A lysine at the end of a beta strand, just before a short loop, is the landmark of this site on YigI, a medium/long-chain acyl-CoA thioesterase from Pandoraea. The strands beside it expose a mix of polar and hydrophobic side chains.

Target sequence: MANVPVSHAAPLDDVVAAKIRASFDQQGVMTHWGARLSHLADGHCEITLPFSDKVNQQHGFFHGGVIGAIADSAGGYAGYTRLSPEQELVTAEYKLNILAPGRGDTLIGRGQVVKAGRSLIVTTAELFVIDDGQWTLCALMQQTLFPLPANPAAKVPVAAR

Starting minibinder: MIDIDEEEIKEAIEVKKREQRKVLDYAIENGMSEAAVAIVEYQIRQIPKDLRFAVEIIKEVYS

Here is the predicted structure of the unmutated complex.
């Protein structure tokens, strides 16, 4: 079942959106693989990756590490939509469950914020493969993120040694 | 530096458990093995400890 981005009362800040798109464009691995940021909204991010020999594993499926990278970025950028433009975000942990083979011509990662607090954000990412028009949920990621100030020097006076 | 409220940690634990139960429901509904179901149940039980460890690491790294 596809996850639909819904349920937000405020629009995504244009400055935050621009920052996220620029960040995605700076990820050389995403460019190398041919990944696209196909949807961005408050609390939601979708990344689309066509299959190719750059992303395969030995049996012709999407490589599990590639699935993980798409999930990590989709969940991470979904979390980024809840930050102010001056904040940074770090991943503390994630858990990826591979639920089905990554067989298909396209991989879709759909990230969603499920909890956003002042100091801790939880996101999920659903990974679908499309094979001849049929969508199969192939992985789920749960991710924990921590907002940080954009300027570490302003926060480092305690640790400036 | 990083100030992480105990109430946020408790809320995150419950949210993470709820989201991981969706994986469990998927496994059951799709007839996955008893072993796969047990692994996901184990993952749910580890969430509080895993999150609290991650919080401690983040505090240490970014203190």
């Amino acid at each position: 079942m596809a996850n639909v981005p819904v349920s937000h009362a405020a629009p995504l800040d244009d400055v935050v959106a621009a920052k996220i798109r620029a960040s995605f464009d700076q990820q050389g691995v995403m460019t190398h693989w041919g990944a696209r940021l196909s949807h961005l909204a408050d609390g939601h991010c979708e990344i689309t990756l066509p299959f190719s020999d750059k992303v395969n594993q030995q049996h012709g499926f999407f490589h599990g590490g590639v699935i993980g990278a798409i999930a990590d970025s989709a969940g991470g950028y979904a979390g980024y939509t809840r930050l102010s433009p001056e904040q940074e975000l770090v991943t503390a942990e994630y858990k990826l469950n591979i639920l089905a083979p990554g067989r298909g011509d396209t991989l879709i990662g759909r990230g969603q914020v499920v909890k956003a607090g002042r100091s801790l954000i939880v996101t999920t990412a659903e990974l679908f493969v499309i094979d001849d028009g049929q969508w199969t949920l192939c992985a789920l990621m749960q991710q924990t993120l921590f907002p940080l100030p954009a300027n570490p020097a302003a926060k480092v006076p305690v640790a400036a040694r | 530096m990083i100030d992480i409220d105990e109430e946020e940690i408790k809320e995150a634990i419950e949210v993470k458990k709820r989201e991981q139960r969706k994986v469990l429901d998927y496994a059951i509904e799709n007839g996955m093995s008893e072993a796969a179901v047990a692994i996901v149940e184990y993952q749910i039980r580890q969430i509080p400890k895993d999150l609290r460890f991650a919080v401690e690491i983040i505090k240490e790294v970014y203190s």

All structures and binding effects here are computed, and would need experiments to confirm them.

The binder has 63 residues, and every target residue named here is numbered 90 or above. On binder helix 1, Glu8 meets the landmark Lys115 and its loop, Lys16 pairs with Glu93, and Tyr26 lies against Leu99 and Leu137. Helix 2 sets Ile58 against Ala92 and Phe146. Each candidate is built on the template, the best design so far.

## Candidate 1

Helix 1 takes glutamate 8 to lysine, alanine 12 to glycine, glutamate 19 to tyrosine and valine 23 to arginine. The predicted interaction loses much of its strength against the template, and no reliable pose emerges.

Glu8 normally forms a salt bridge with Lys115 and hydrogen bonds to the backbone of Arg118, Ser119 and Leu120. Reversing its charge probably hurts, though the other changes may contribute.

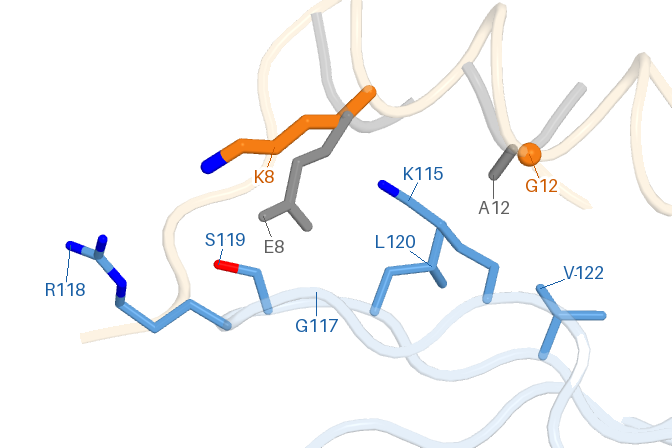
Glutamate 8 to lysine and alanine 12 to glycine near Lys115 and Leu120, with old side chains gray, new ones orange and target residues blue. Only one of the repeated predictions is pictured each time, with dashes for its possible hydrogen bonds; the text follows the consensus of the predictions, so the two can differ.

## Candidate 2

Methionine 1 to tryptophan, glutamate 19 to leucine, tyrosine 26 to tryptophan and glutamine 43 to histidine together appear to impair modelled binding.

Trp1 reaches Pro149, but position 19 loses Thr124, position 26 loses Leu137, and position 43 gives up its hydrogen bond to Asn97. The losses seem to outweigh the gain.

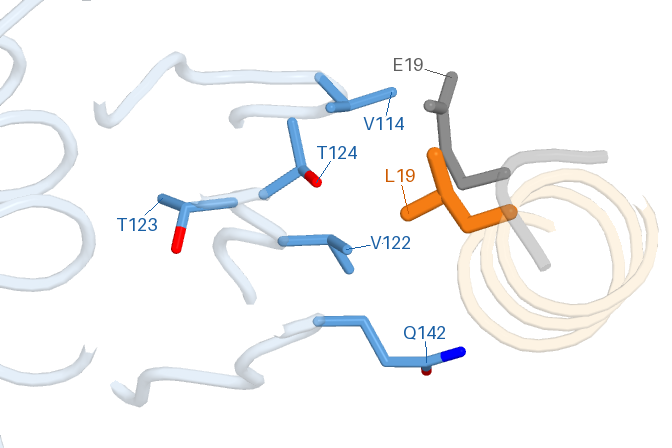
Glutamate 19 to leucine, near Val114 and Thr124.

## Candidate 3

Once glutamate 8 is changed to tyrosine, the binder is expected to grip far more loosely than the template.

The ring rests against Arg118 and Ser119, but the salt bridge and loop hydrogen bonds disappear. A carboxylate can accept bonds from several backbone NH groups at once, which a phenol cannot match. New salt bridges from Asp5 and Glu11 apparently fail to compensate.

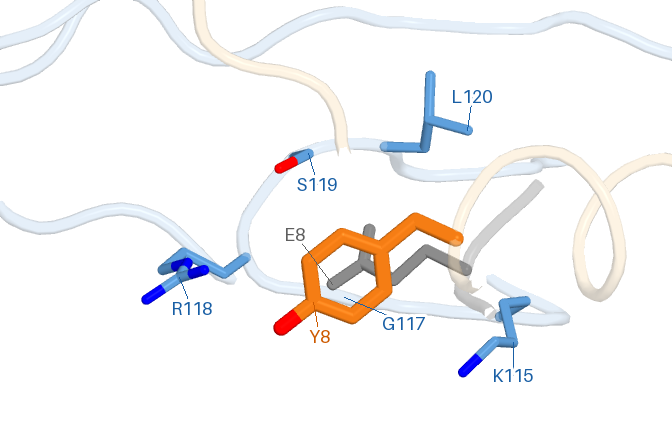
Glutamate 8 to tyrosine, beside Lys115, Arg118 and Ser119.

## Candidate 4

After glutamate 19 to aspartate, the modelled interface is plausibly much less stable.

The shorter side chain keeps Thr124 but loses Val114, and Lys16 and Gln20 each lose a hydrogen bond to Gln142. Since the charge is unchanged, reach probably matters, as may aspartate's poorer fit in helices.

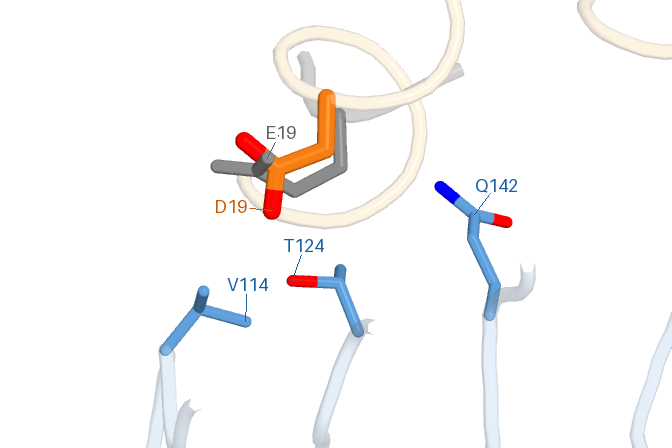
Glutamate 19 to aspartate, with Val114, Thr124 and Gln142.

## Candidate 5

With glutamate 8 to arginine, the computed interaction falls far below the template's strength.

Arg8 holds no lasting contact with the target. A pocket formed by Lys115 and backbone amides likely has little to offer a positive charge.

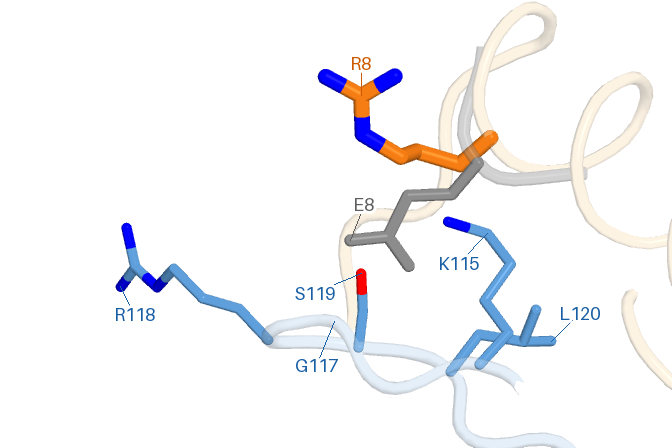
Glutamate 8 to arginine, by Lys115 and the Gly117 to Leu120 loop.

## Candidate 6

Glutamate 8 to phenylalanine, lysine 16 to tyrosine, aspartate 50 to histidine and isoleucine 58 to glutamate appear to impair predicted binding severely.

The binder cannot be placed with confidence. Lys115 and Glu93 both lose their salt bridge partners, and a charge replaces the hydrophobic side chain at Phe146, so several causes are possible.

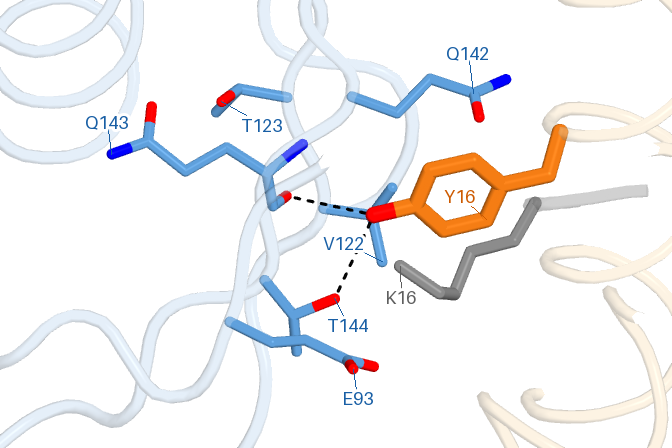
Lysine 16 to tyrosine, near Glu93, Gln142 and Thr144.

## Candidate 7

Given isoleucine 2 to valine, glutamate 8 to phenylalanine, glutamate 11 to tyrosine and valine 15 to tyrosine, the binder is predicted to hold on much more loosely.

Its pose is uncertain. Three aromatic rings replace side chains around Lys115, which may add crowding to the loss of the Glu8 carboxylate.

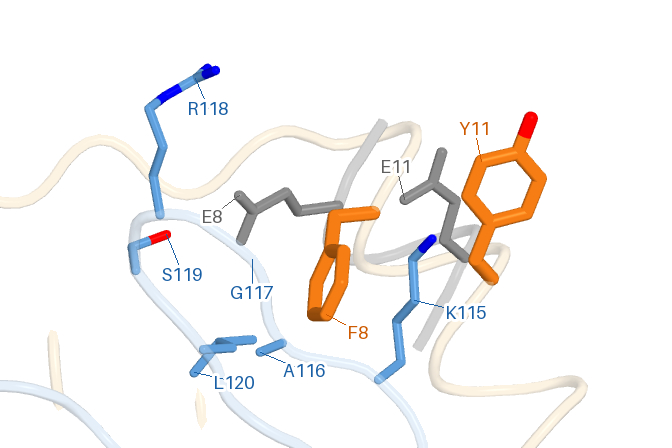
Glutamate 8 to phenylalanine and glutamate 11 to tyrosine, around Lys115 and Arg118.

## Candidate 8

After methionine 1 to isoleucine, isoleucine 4 to threonine, tyrosine 26 to histidine and glutamine 43 to lysine, the computed interface is plausibly less stable.

Thr4 gains a hydrogen bond to Ser119 but leaves Phe146, and His26 misses Leu137. Lys43 loses both Asn97 and Lys95, perhaps repelled by the latter. These effects cannot be separated here.

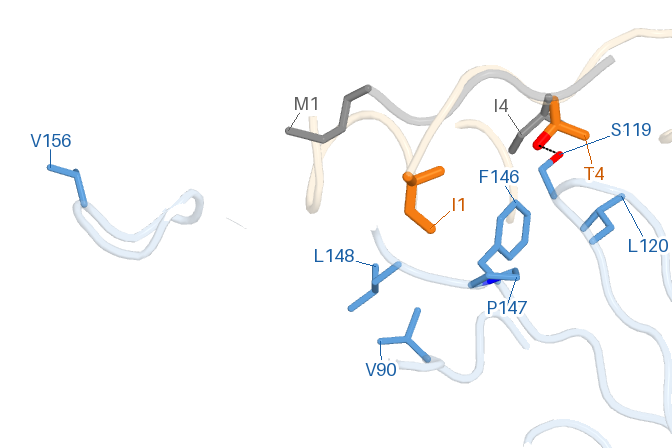
Isoleucine 4 to threonine and methionine 1 to isoleucine, with Ser119, Phe146 and Leu148.

## Candidate 9

The isoleucine 47 to lysine variant loses a great deal of predicted strength against the template.

Ile47, on helix 2, only brushes Gln142, and the variant has no dependable pose, so contacts do not explain the drop. A charge here might disturb packing between the binder's helices.

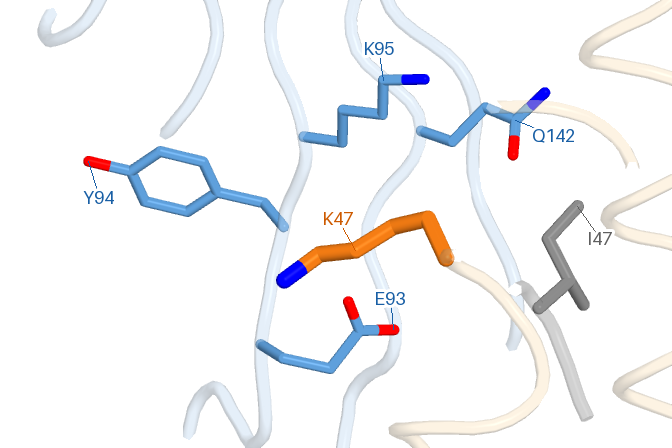
Isoleucine 47 to lysine, near Lys95 and Gln142.

## Candidate 10

Isoleucine 2 to phenylalanine, glutamate 8 to tyrosine, leucine 51 to lysine and tyrosine 62 to phenylalanine appear to weaken computed binding greatly.

No trustworthy pose results. Tyr8 is already costly alone, so we learn little about positions 2 and 62 beside Leu148, or position 51 near Thr144.

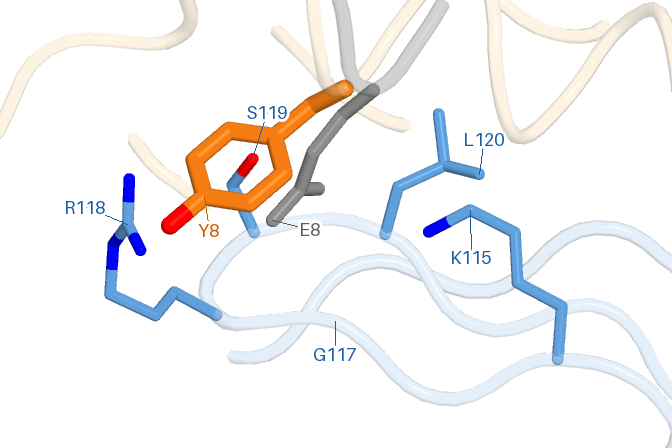
Glutamate 8 to tyrosine by Lys115 and Ser119, with the variant laid onto the template's pose.

## Candidate 11

Once alanine 12 is changed to threonine, the binder is expected to grip more tightly, and it becomes the template.

Like alanine, Thr12 sits against Lys115 and Leu120, but it adds a hydrogen bond to Lys115, the likely source of the gain. Glu8, one helical turn away, loses its bond to the Ser119 side chain while keeping those to the backbone, and Val15 slips off Val114.

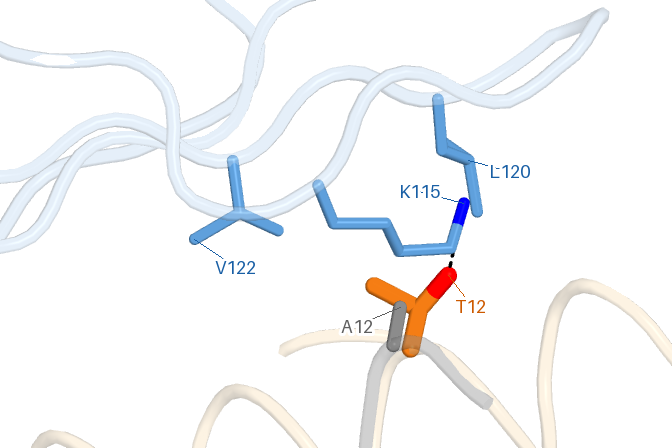
Alanine 12 to threonine, with Lys115, Leu120 and Val122.

## Candidate 12

After lysine 16 to phenylalanine, the predicted interface is plausibly far less stable than the new template's.

The ring lies across Lys95 and Gln142 to Thr144, but cannot reproduce lysine's salt bridge to Glu93 or its hydrogen bonds to Gln142 and Thr144. Gln20 also loses its bond to Gln142. This polar patch seems to need polar partners.

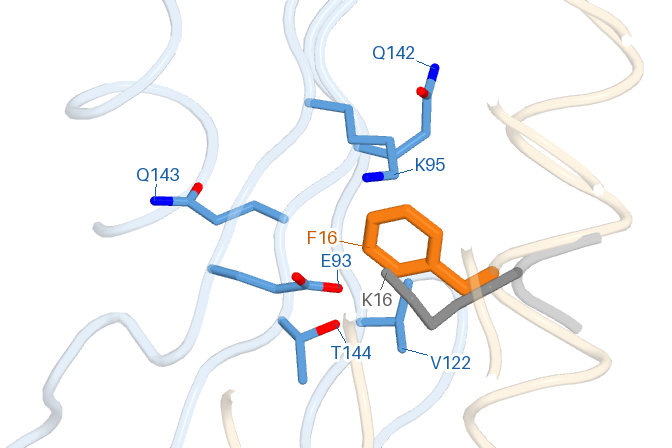
Lysine 16 to phenylalanine, among Glu93, Lys95, Gln142 and Thr144.

## Candidate 13

With isoleucine 2 to valine, alanine 27 to valine, asparagine 30 to glutamate and alanine 36 to leucine, the modelled interaction gains strength. All four changes join Thr12 in the template.

None of these positions holds a steady target contact in the preceding template. Now Val2 meets Phe146, Leu36 rests on Leu99 and Val27 grazes it, while Glu30 stays free. Added hydrophobic contact at both ends of the site may explain the gain, though no single change can be credited.

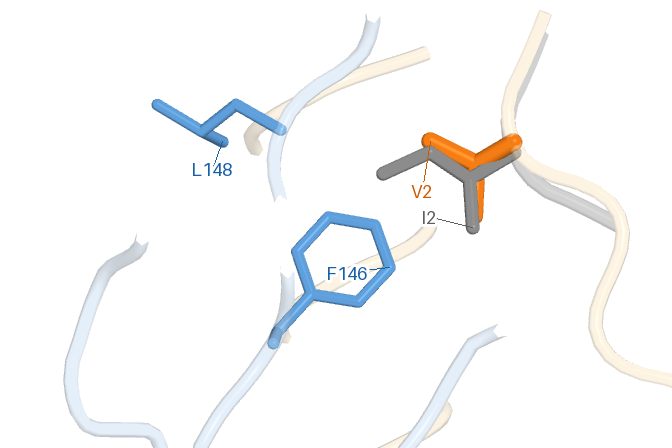
Isoleucine 2 to valine, near Phe146 and Leu148.

## Candidate 14

Glutamine 43 to leucine appears to impair predicted binding.

Leucine still touches Lys95 but has no amide to hydrogen bond with Asn97, and Leu36 loses Leu99. The missing bond probably matters, since histidine and lysine also lack it in candidates 2 and 8.

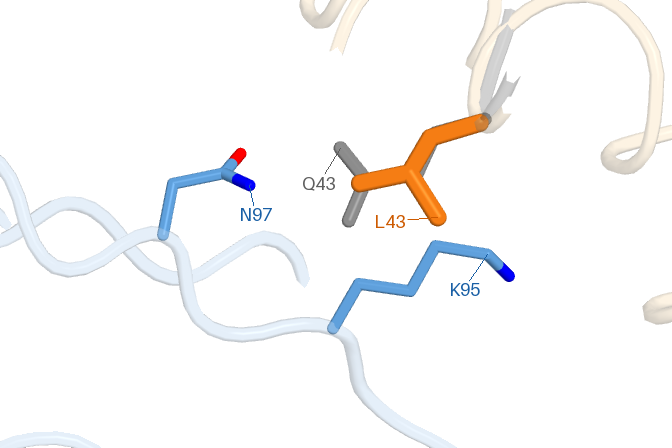
Glutamine 43 to leucine, beside Lys95 and Asn97.

## Candidate 15

Given glutamate 8 to tyrosine, glutamate 11 to tyrosine, glutamate 19 to phenylalanine and tyrosine 62 to valine, the expected grip is far looser than the template's.

Every new ring finds target surface, and Tyr8 even bonds to the Leu120 backbone. Yet Lys115 loses both the Glu8 salt bridge and the Thr12 hydrogen bond, and position 62 leaves Val90. Extra packing seems a poor exchange for these contacts.

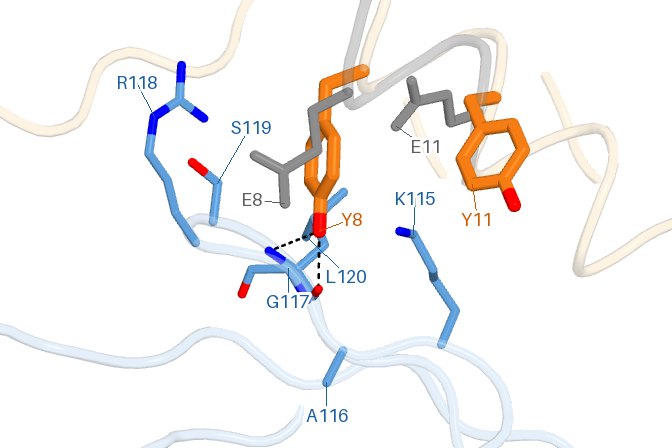
Glutamate 8 to tyrosine and glutamate 11 to tyrosine, with Lys115, Ser119 and Leu120.

## Candidate 16

After methionine 1 to serine, the modelled interface is plausibly about as stable as before, and the template stays.

Neither side chain engages the target steadily, which suggests a tolerant chain end.

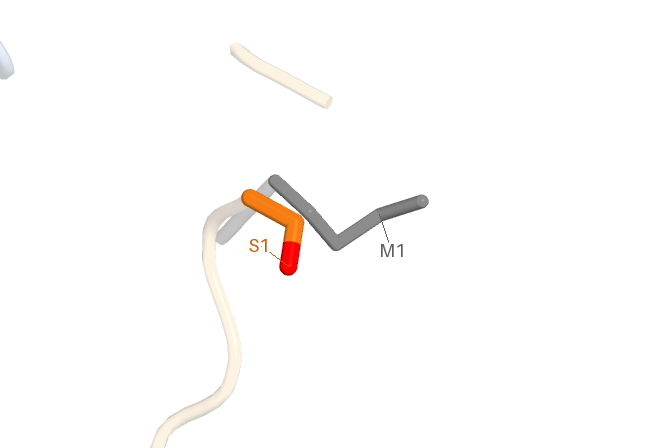
Methionine 1 to serine, with no target residue near enough to draw.

## Candidate 17

With leucine 24 to glycine, the predicted interaction is far weaker than the template's.

Leu24 has no lasting target contact and the variant's placement is unreliable, so the interface offers no explanation. Glycine may destabilize helix 1 and leave a gap in the binder's core.

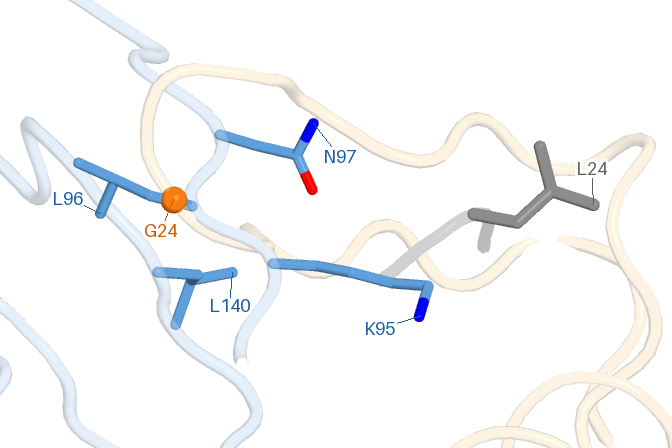
Leucine 24 to glycine, laid onto the template's pose, with Lys95, Asn97 and Leu140.

## What this target wants

The best design is candidate 13, which carries Val2, Thr12, Val27, Glu30 and Leu36. It is predicted to bind far better than the start, with a confidently modelled interface.

Final sequence: MVDIDEEEIKETIEVKKREQRKVLDYVIEEGMSEALVAIVEYQIRQIPKDLRFAVEIIKEVYS

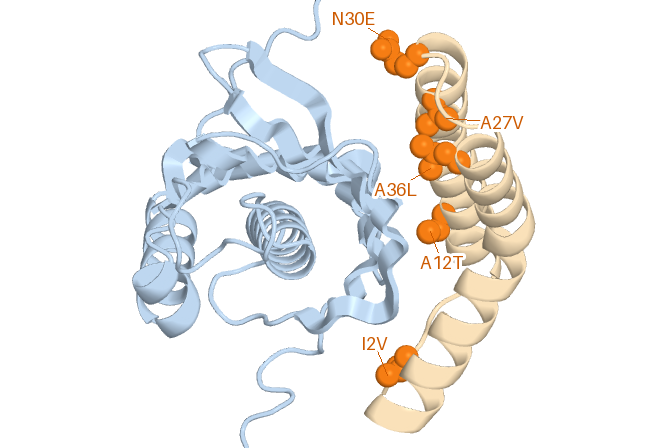
The final complex, with the target pale blue, the binder pale orange and side chains that differ from the start as orange spheres.

The predictions favor glutamate at binder position 8, pairing with Lys115 and the loop backbone, supported by threonine at 12. Over the target's strands they favor lysine at 16 for Glu93, Gln142 and Thr144, the full length of glutamate at 19, and glutamine at 43 for Asn97.

Hydrophobic contacts flank this polar center, although none is tested alone. Val2, Ile4 and Ile58 gather around Phe146, Tyr62 covers Val90 and Leu148, and Tyr26, Met32 and Leu36 surround Leu99.

The predictions argue against an aromatic or positive side chain at 8, a ring at 16, a shorter acid at 19 and leucine at 43. They also favor keeping Leu24 and Ile47, which hardly meet the target but may hold the binder in shape.